The target was a bacterial YcgN family cysteine cluster protein.

Target sequence: MSRQQWESLCDGCGRCCLQKFHNGKTGKVTYTWVSCYLLDTQQCRCSDYENRTIRVPGCLVLTPSQIPRLRWLPRTCAYRRLSEGKGLESWHPLVSGDPQSVHRAGISVRGKAISEEYVHPEDVDFYAIGYRI

Starting minibinder sequence: QAFEIITRKGVRLLQVYDRDQLMWLYVRVEDLTEEDIEYLRNSGLSEEEVVEYLYELAIFEFLMFPSPRRNQ

In silico complex, binder last:
């Protein structure tokens, strides 16, 4: 798979840019609506994709070998789904032919996320998402 | 020390890198008991051992995010 093909698997949902909690007792990962400061929450797009790993050292560059062990990948993420032998969802841009379909399907964080710039760290748990994503 | 205590917007956070999950783990210091903090500081734990210890604690409120390294 070429690098371009690999990169095209990203649906643009923005979920991996969200802050998340880990429950040490259950192993459960809970996402919040609080996003990385680089995420443009209105367009649901990284505002500086080229420099994201320099500006945000923890920002991820996924490789195929890493995917199976990452417990925190969203259930809808194409990288996770393909590693589990599943197909792409009907709303995935590669299936629909429309990059906006992820937003219309209600999958993306567009218009839902709030940048970490505006959220005090003690308040992040108030933004916890009450369902599994 | 294999972890670092930082302050972000007035909140004290313990930070450590989880190499298996490729994420920084952040725990509010006030969510840890004094015994936990003493153990973490005094036991000579490796990065991996700190991560394992934090996962063994029955706490729900890790902050896991690809945050910038630099404190405000």
């Amino acid at each position: 798979m070429s690098r371009q093909q690999w990169e095209s698997l990203c649906d643009g949902c923005g979920r991996c840019c969200l802050q998340k909690f880990h429950n040490g007792k259950t192993g459960k990962v809970t996402y919040t609506w609080v996003s990385c400061y680089l995420l443009d929450t209105q367009q649901c797009r990284c505002s500086d994709y080229e420099n994201r790993t320099i500006r945000v050292p923890g920002c991820l560059v996924l490789t195929p070998s890493q995917i199976p062990r990452l417990r925190w990948l969203p259930r809808t993420c194409a990288y996770r789904r393909l590693s589990e032998g599943k197909g792409l969802e009907s709303w995935h841009p590669l299936v629909s032919g429309d990059p906006q379909s992820v937003h219309r399907a209600g999958i993306s964080v567009r218009g839902k996320a709030i940048s970490e710039e505006y959220v005090h760290p003690e308040d992040v748990d108030f933004y916890a998402i009450g369902y599994r994503i | 020390q294999a972890f670092e205590i930082i302050t972000r917007k007035g909140v004290r956070l313990l930070q450590v890198y989880d190499r298996d999950q490729l994420m920084w783990l952040y725990v509010r210091v006030e969510d840890l008991t004094e015994e936990d903090i003493e153990y973490l500081r005094n036991s000579g734990l490796s990065e991996e051992e700190v991560v394992e210890y934090l996962y063994e604690l029955a706490i729900f409120e890790f902050l896991m995010f690809p945050s910038p390294r630099r404190n405000q």

All structures and binding outcomes described here were predicted by computer, and none was measured.

Round 1 introduced Y55N+F62M+M64L into the starting binder, the initial baseline. All three original residues rested against target H22, and M64 also met target K20 through packing and a backbone hydrogen bond. Engineered into the baseline, the mutations loosened predicted binding. The variant could not be placed reliably on the target, so the cause was uncertain, although removing aromatic rings beside H22 may have contributed.

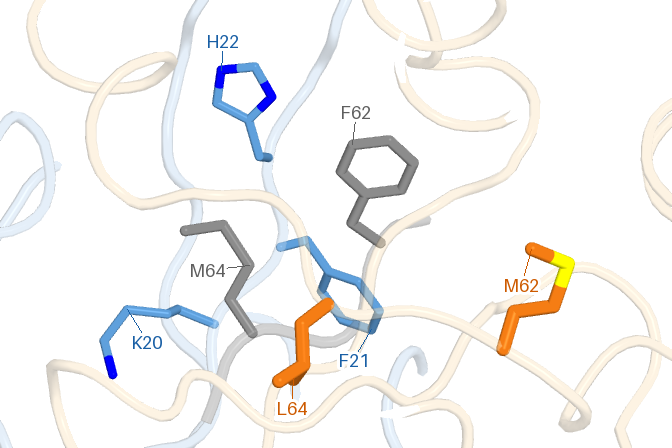
M64L and F62M, overlaid on the baseline pose near target K20, F21 and H22, with old side chains gray, new ones orange and target residues blue. Each close-up shows one of several predicted models, with close polar atoms joined by dashes; the text goes by what most predictions agree on, which may be fewer bonds.

Round 2 tested K9R+F62W+R69E. Binder K9 hydrogen-bonded to the backbone of target E116 and E117, F62 touched target H22, and binder R69 had no steady partner. Predicted binding held. R9 bonded to the backbone of target E117 and V119, W62 lay against target F21, and E69 grazed target R55, while binder R70 gained a salt bridge to target E116. These exchanges seemed to balance out, and the baseline was retained.

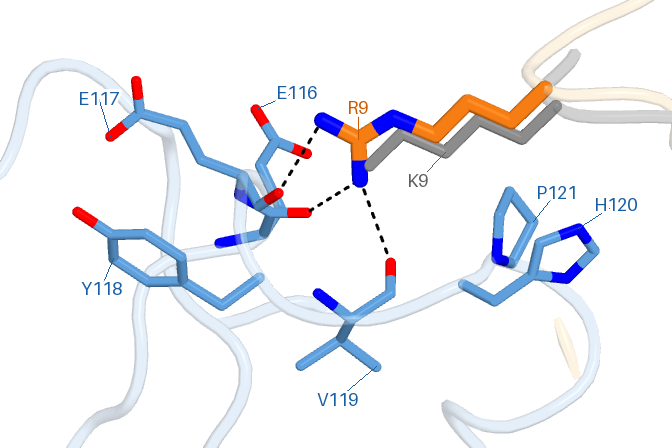
K9R beside target residues E116 through P121.

Round 3 combined R28K+F60Y+L63F. Binder R28 only brushed target E122, as F60 did target H22 and N23, whereas L63 packed against target F21. The result was predicted to be an equally good binder. In a shifted pose, K28 had no steady partner, Y60 remained peripheral and F63 skimmed target K20. Each mutation preserved charge or hydrophobic character, which may explain the tolerance.

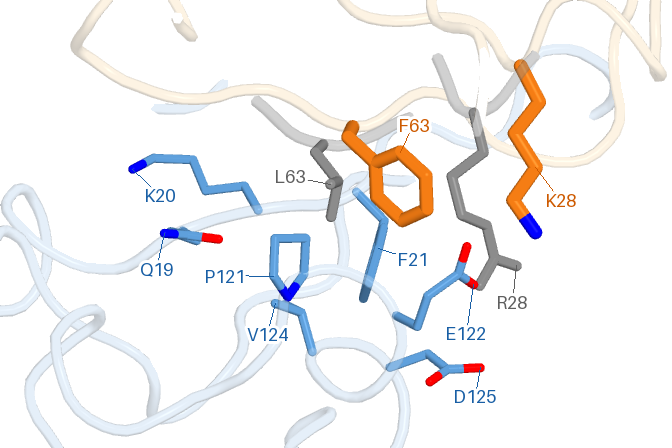
L63F and R28K with target Q19, K20, F21 and E122.

Round 4 made M23R, at a binder strand position that leaned on target W72. The mutation preserved modelled binding. Arginine kept that contact and reached target L60, but brought its positive charge near target K20. Its long aliphatic stem probably stood in for methionine, with repulsion offsetting any added packing.

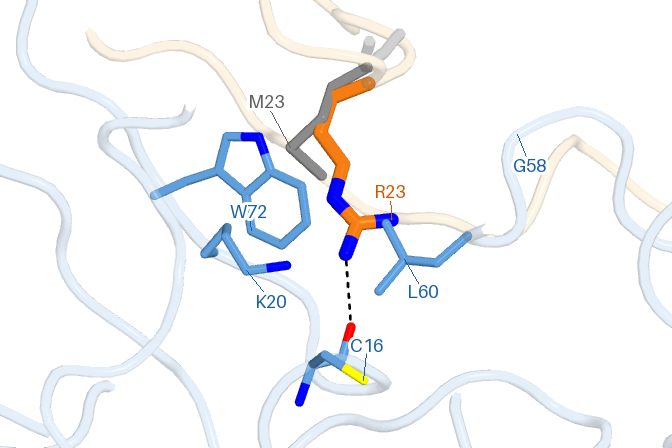
M23R among target K20, L60 and W72.

Round 5 tried F60S, replacing the binder loop residue that lightly touched target H22 and N23. Computed binding stayed level. The pose shifted, and serine made only glancing contact with H22, suggesting that the ring had contributed little.

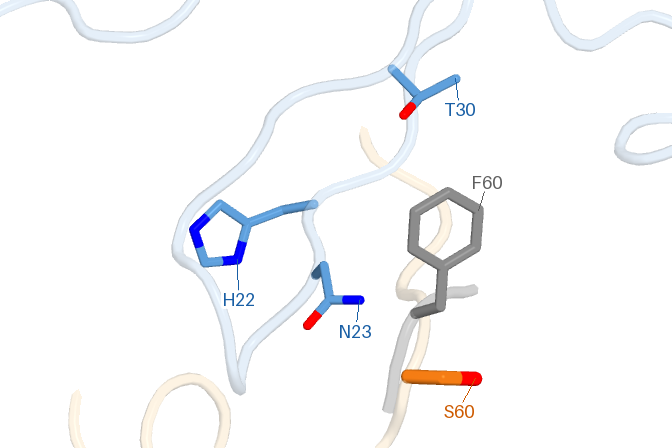
F60S near target H22, N23 and T30.

Round 6 examined L22G. This binder strand leucine nestled against target L60, Q66 and L70. The mutation left a weaker predicted binder, with no dependable pose. Glycine presumably gave up the hydrophobic packing, and its flexibility may also have destabilized the strand.

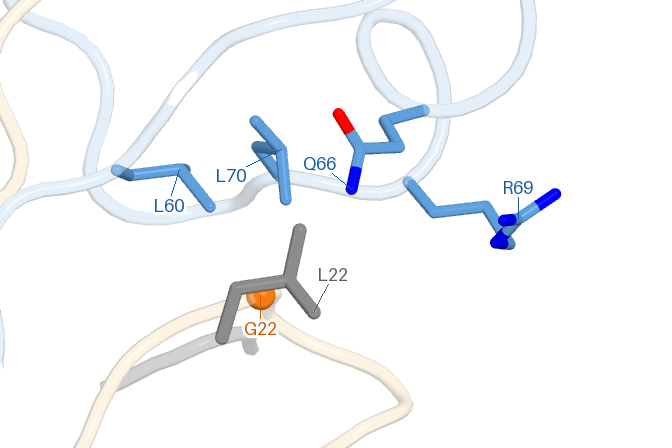
L22G facing target L60, Q66, R69 and L70.

Round 7 introduced P66M into a binder loop, where proline sat against target G58. The mutation maintained predicted affinity. Methionine contacted target C17 instead, the pose moved, and binder M64 lost its packing against target K20. One contact had apparently been traded for another.

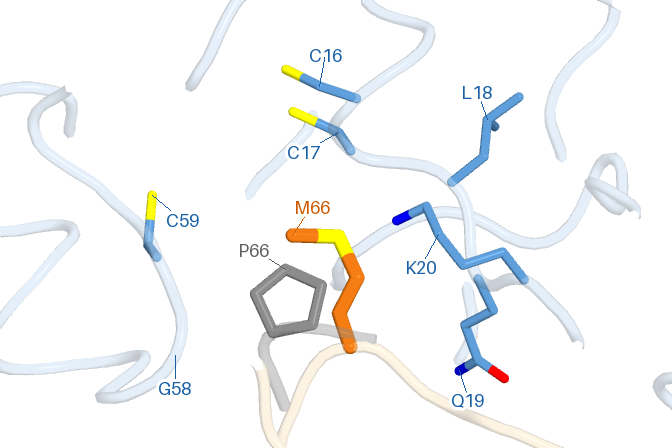
P66M with target C17, K20 and G58.

Round 8 tested D20P+L57F+R69M. The backbone of binder D20 hydrogen-bonded to target R69, while binder L57 and R69 lacked steady contacts. Modelled binding was essentially unchanged. In an altered pose, P20 lost the hydrogen bond, F57 still had no steady partner and M69 reached target L62. The new hydrophobic contact may have compensated for the lost bond.

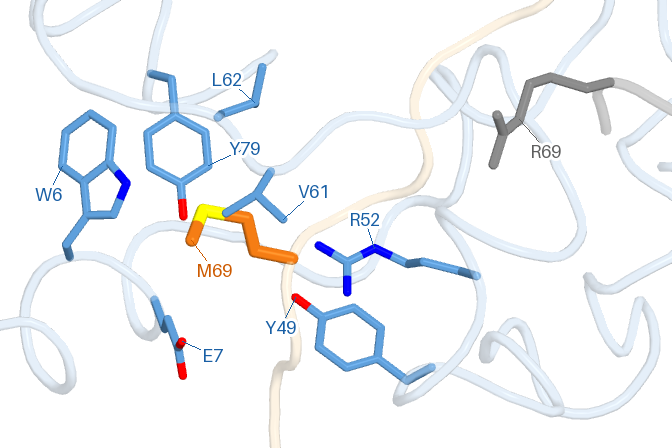
R69M near target V61 and L62, with the old binder overlaid on the new pose.

Round 9 made K9H. Besides bonding to the backbone of target E116 and E117, the lysine lay along target H120 and P121. The variant was expected to bind about as well. Histidine lost the bonds to E116 and E117 but kept the packing and a hydrogen bond from its own backbone to H120, so the lysine's charged tip appeared dispensable.

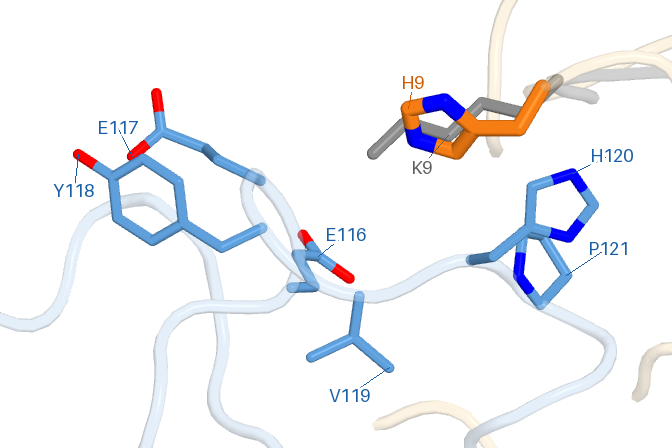
K9H beside target E116, E117, H120 and P121.

Round 10 combined L22Y+W24T+P68I. Binder L22 contacted target L60, Q66 and L70, while W24 and P68 grazed target G58 and P57, respectively. Built into the baseline, the mutations weakened predicted binding, and no trustworthy pose emerged. Taken with L22G, this hinted that the site suited leucine's size, although the other two mutations could equally have been responsible.

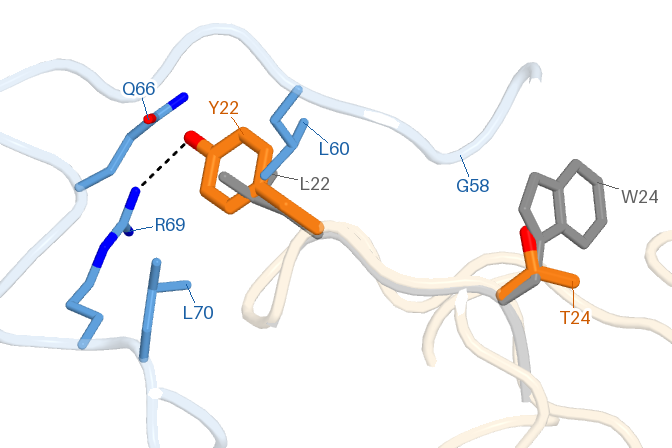
L22Y and W24T with target G58, L60, Q66 and L70.

Round 11 tested K9R alone, still on the starting sequence, where lysine bonded to the backbone of target E116 and E117. Predicted binding held steady. Arginine added a bond to the backbone of target V119, and binder D20 formed a salt bridge with target R69. However, the pose shifted and binder M64 lost its hold on target K20, possibly cancelling the gains.

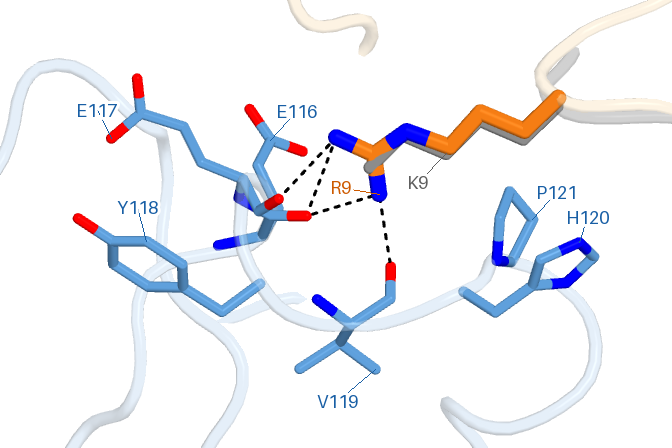
K9R alongside target E116, E117, V119 and P121.

Round 12 introduced R8Y+F60E+F65S. Binder R8 formed a salt bridge with target E116 and touched target P121, F60 brushed target H22 and N23, and F65 rested on target Q19. The mutations produced a stronger predicted binder, which became the baseline. E60 formed a salt bridge with target K25 and a backbone hydrogen bond to target N23. Y8 gave up the salt bridge but stayed on P121, and S65 stayed on Q19. Elsewhere, binder S67 bonded to target E116, and binder Y17 and P66 met target G58 and C17. Charge pairing with K25 was a plausible cause, since neither tyrosine nor serine at position 60 had brought a gain, but no variant isolated it.

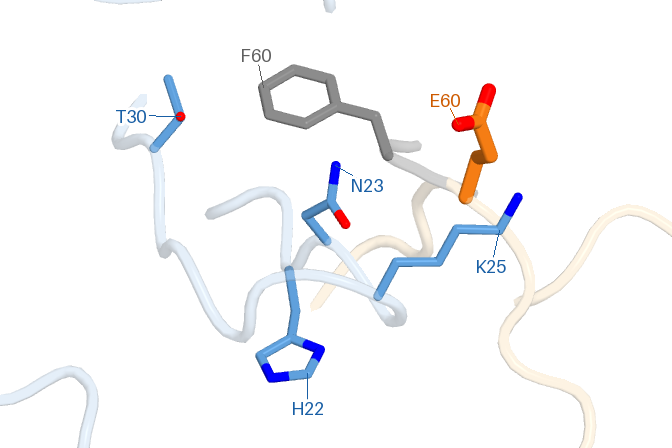
F60E near target H22, N23 and K25.

Round 13 tried V11M+P66A+S67R. Binder V11 lay against target P121 and E122, P66 touched target C17, and S67 hydrogen-bonded to target E116. Added to the new baseline, the mutations loosened computed binding and were dropped. M11 kept the same partners, A66 made a backbone bond with target G58, and R67 formed a salt bridge with E116 while touching target Y37 and V56. Against this, binder Y17 and P68 lost their packing, and binder E61 approached the like charge of target D125. These costs may have outweighed the new bonds.

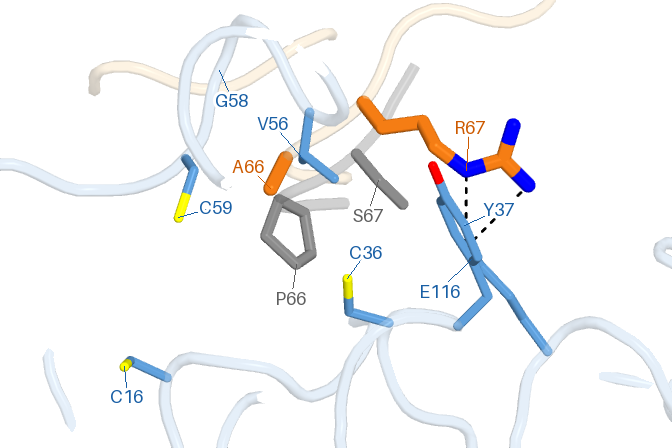
P66A and S67R among target Y37, V56, G58 and E116.

Round 14 made A58G, at a binder loop position in faint contact with target G24 and K25. Predicted binding improved, and the mutation joined the baseline. Glycine touched the same residues just as lightly, so contacts did not explain the gain. Its backbone freedom may have helped the neighboring binder residues I59 and E60 settle against the target.

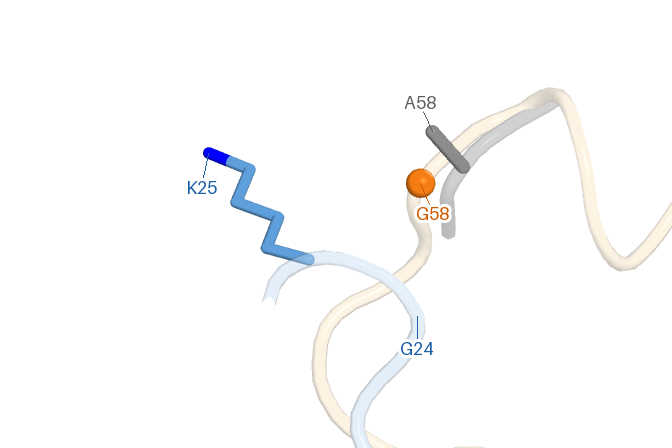
A58G beside target G24 and K25.

Round 15 returned to K9R. In this baseline, the lysine bonded to the backbone of target E117 and lay along target H120 and P121. The mutation left an equally good predicted binder and was not kept. Arginine again reached the backbone of target V119, while binder R69 lost a hydrogen bond to target Q19. Extra bonding at position 9 once more seemed to offer no net benefit.

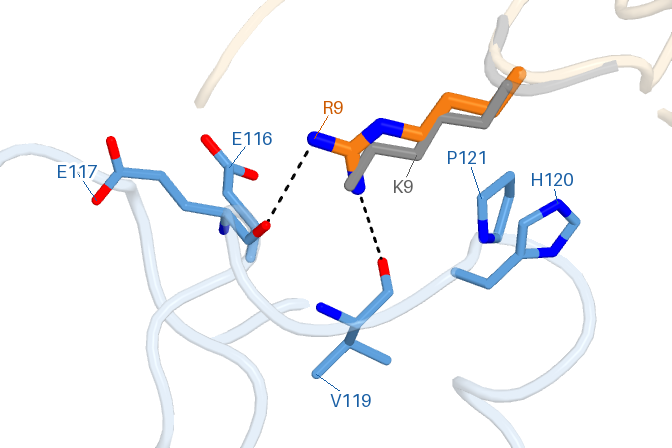
K9R with target E117, V119, H120 and P121.

Round 16 tested F62I. This binder strand residue engaged target H22 through both side-chain packing and a backbone-to-backbone hydrogen bond. Engineered into the baseline, the mutation tightened predicted binding and was kept. Isoleucine retained both interactions, and binder P66 gained contact with target Q19. Being beta-branched, isoleucine may have stabilized the paired strand. The methionine and tryptophan tried here earlier lacked that branching, though both had come with other mutations.

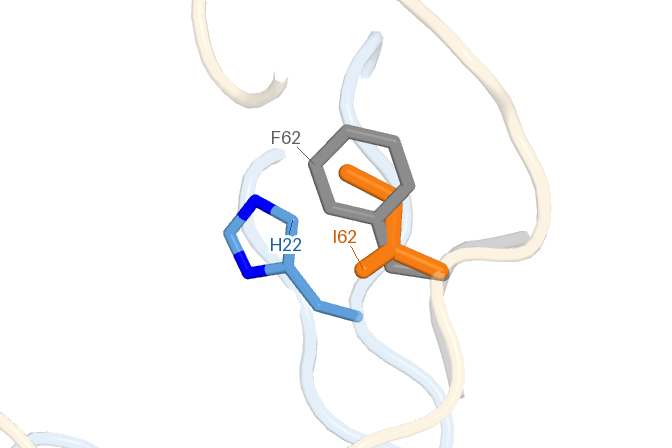
F62I against target H22.

The best design carried R8Y+A58G+F60E+F62I+F65S. It was predicted to bind far better than the starting sequence, and its interface was modelled with confidence.

Final sequence: QAFEIITYKGVRLLQVYDRDQLMWLYVRVEDLTEEDIEYLRNSGLSEEEVVEYLYELGIEEILMSPSPRRNQ

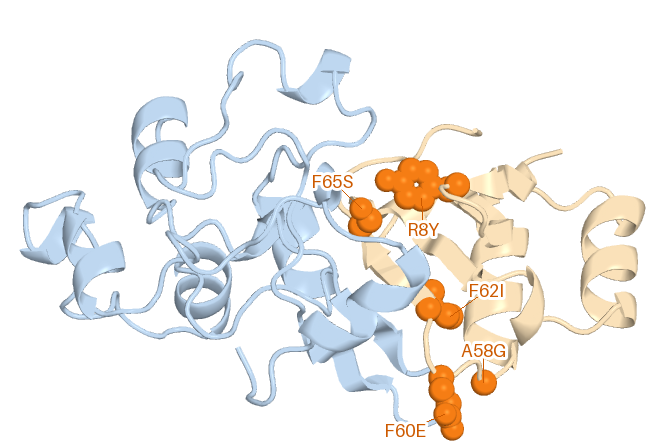
The final complex, with the target pale blue, the binder pale orange and side chains that differ from the start as orange spheres.

Overall, the predictions favored a binder whose residues 62 to 64 formed a hydrophobic strand paired with target K20 to H22, with beta-branched isoleucine at 62 and Y55 also covering H22. In the preceding loop, they favored glycine at 58 and, with less certain credit, glutamate at 60 opposite target K25. A second patch set binder L22 against target L60 and L70, and a long side chain at 23 against target W72. Binder positions 8, 9 and 11 gathered around target P121, with lysine, arginine and histidine serving equally at 9, while small polar serines were accommodated at 65 and 67 beside target Q19 and E116.

The clearest change to avoid was removing the side chain of binder L22. The predictions also disfavored Y55N+F62M+M64L, L22Y+W24T+P68I and V11M+P66A+S67R as sets, and they gave no reward to new contacts that came at the expense of those between binder M64 and target K20.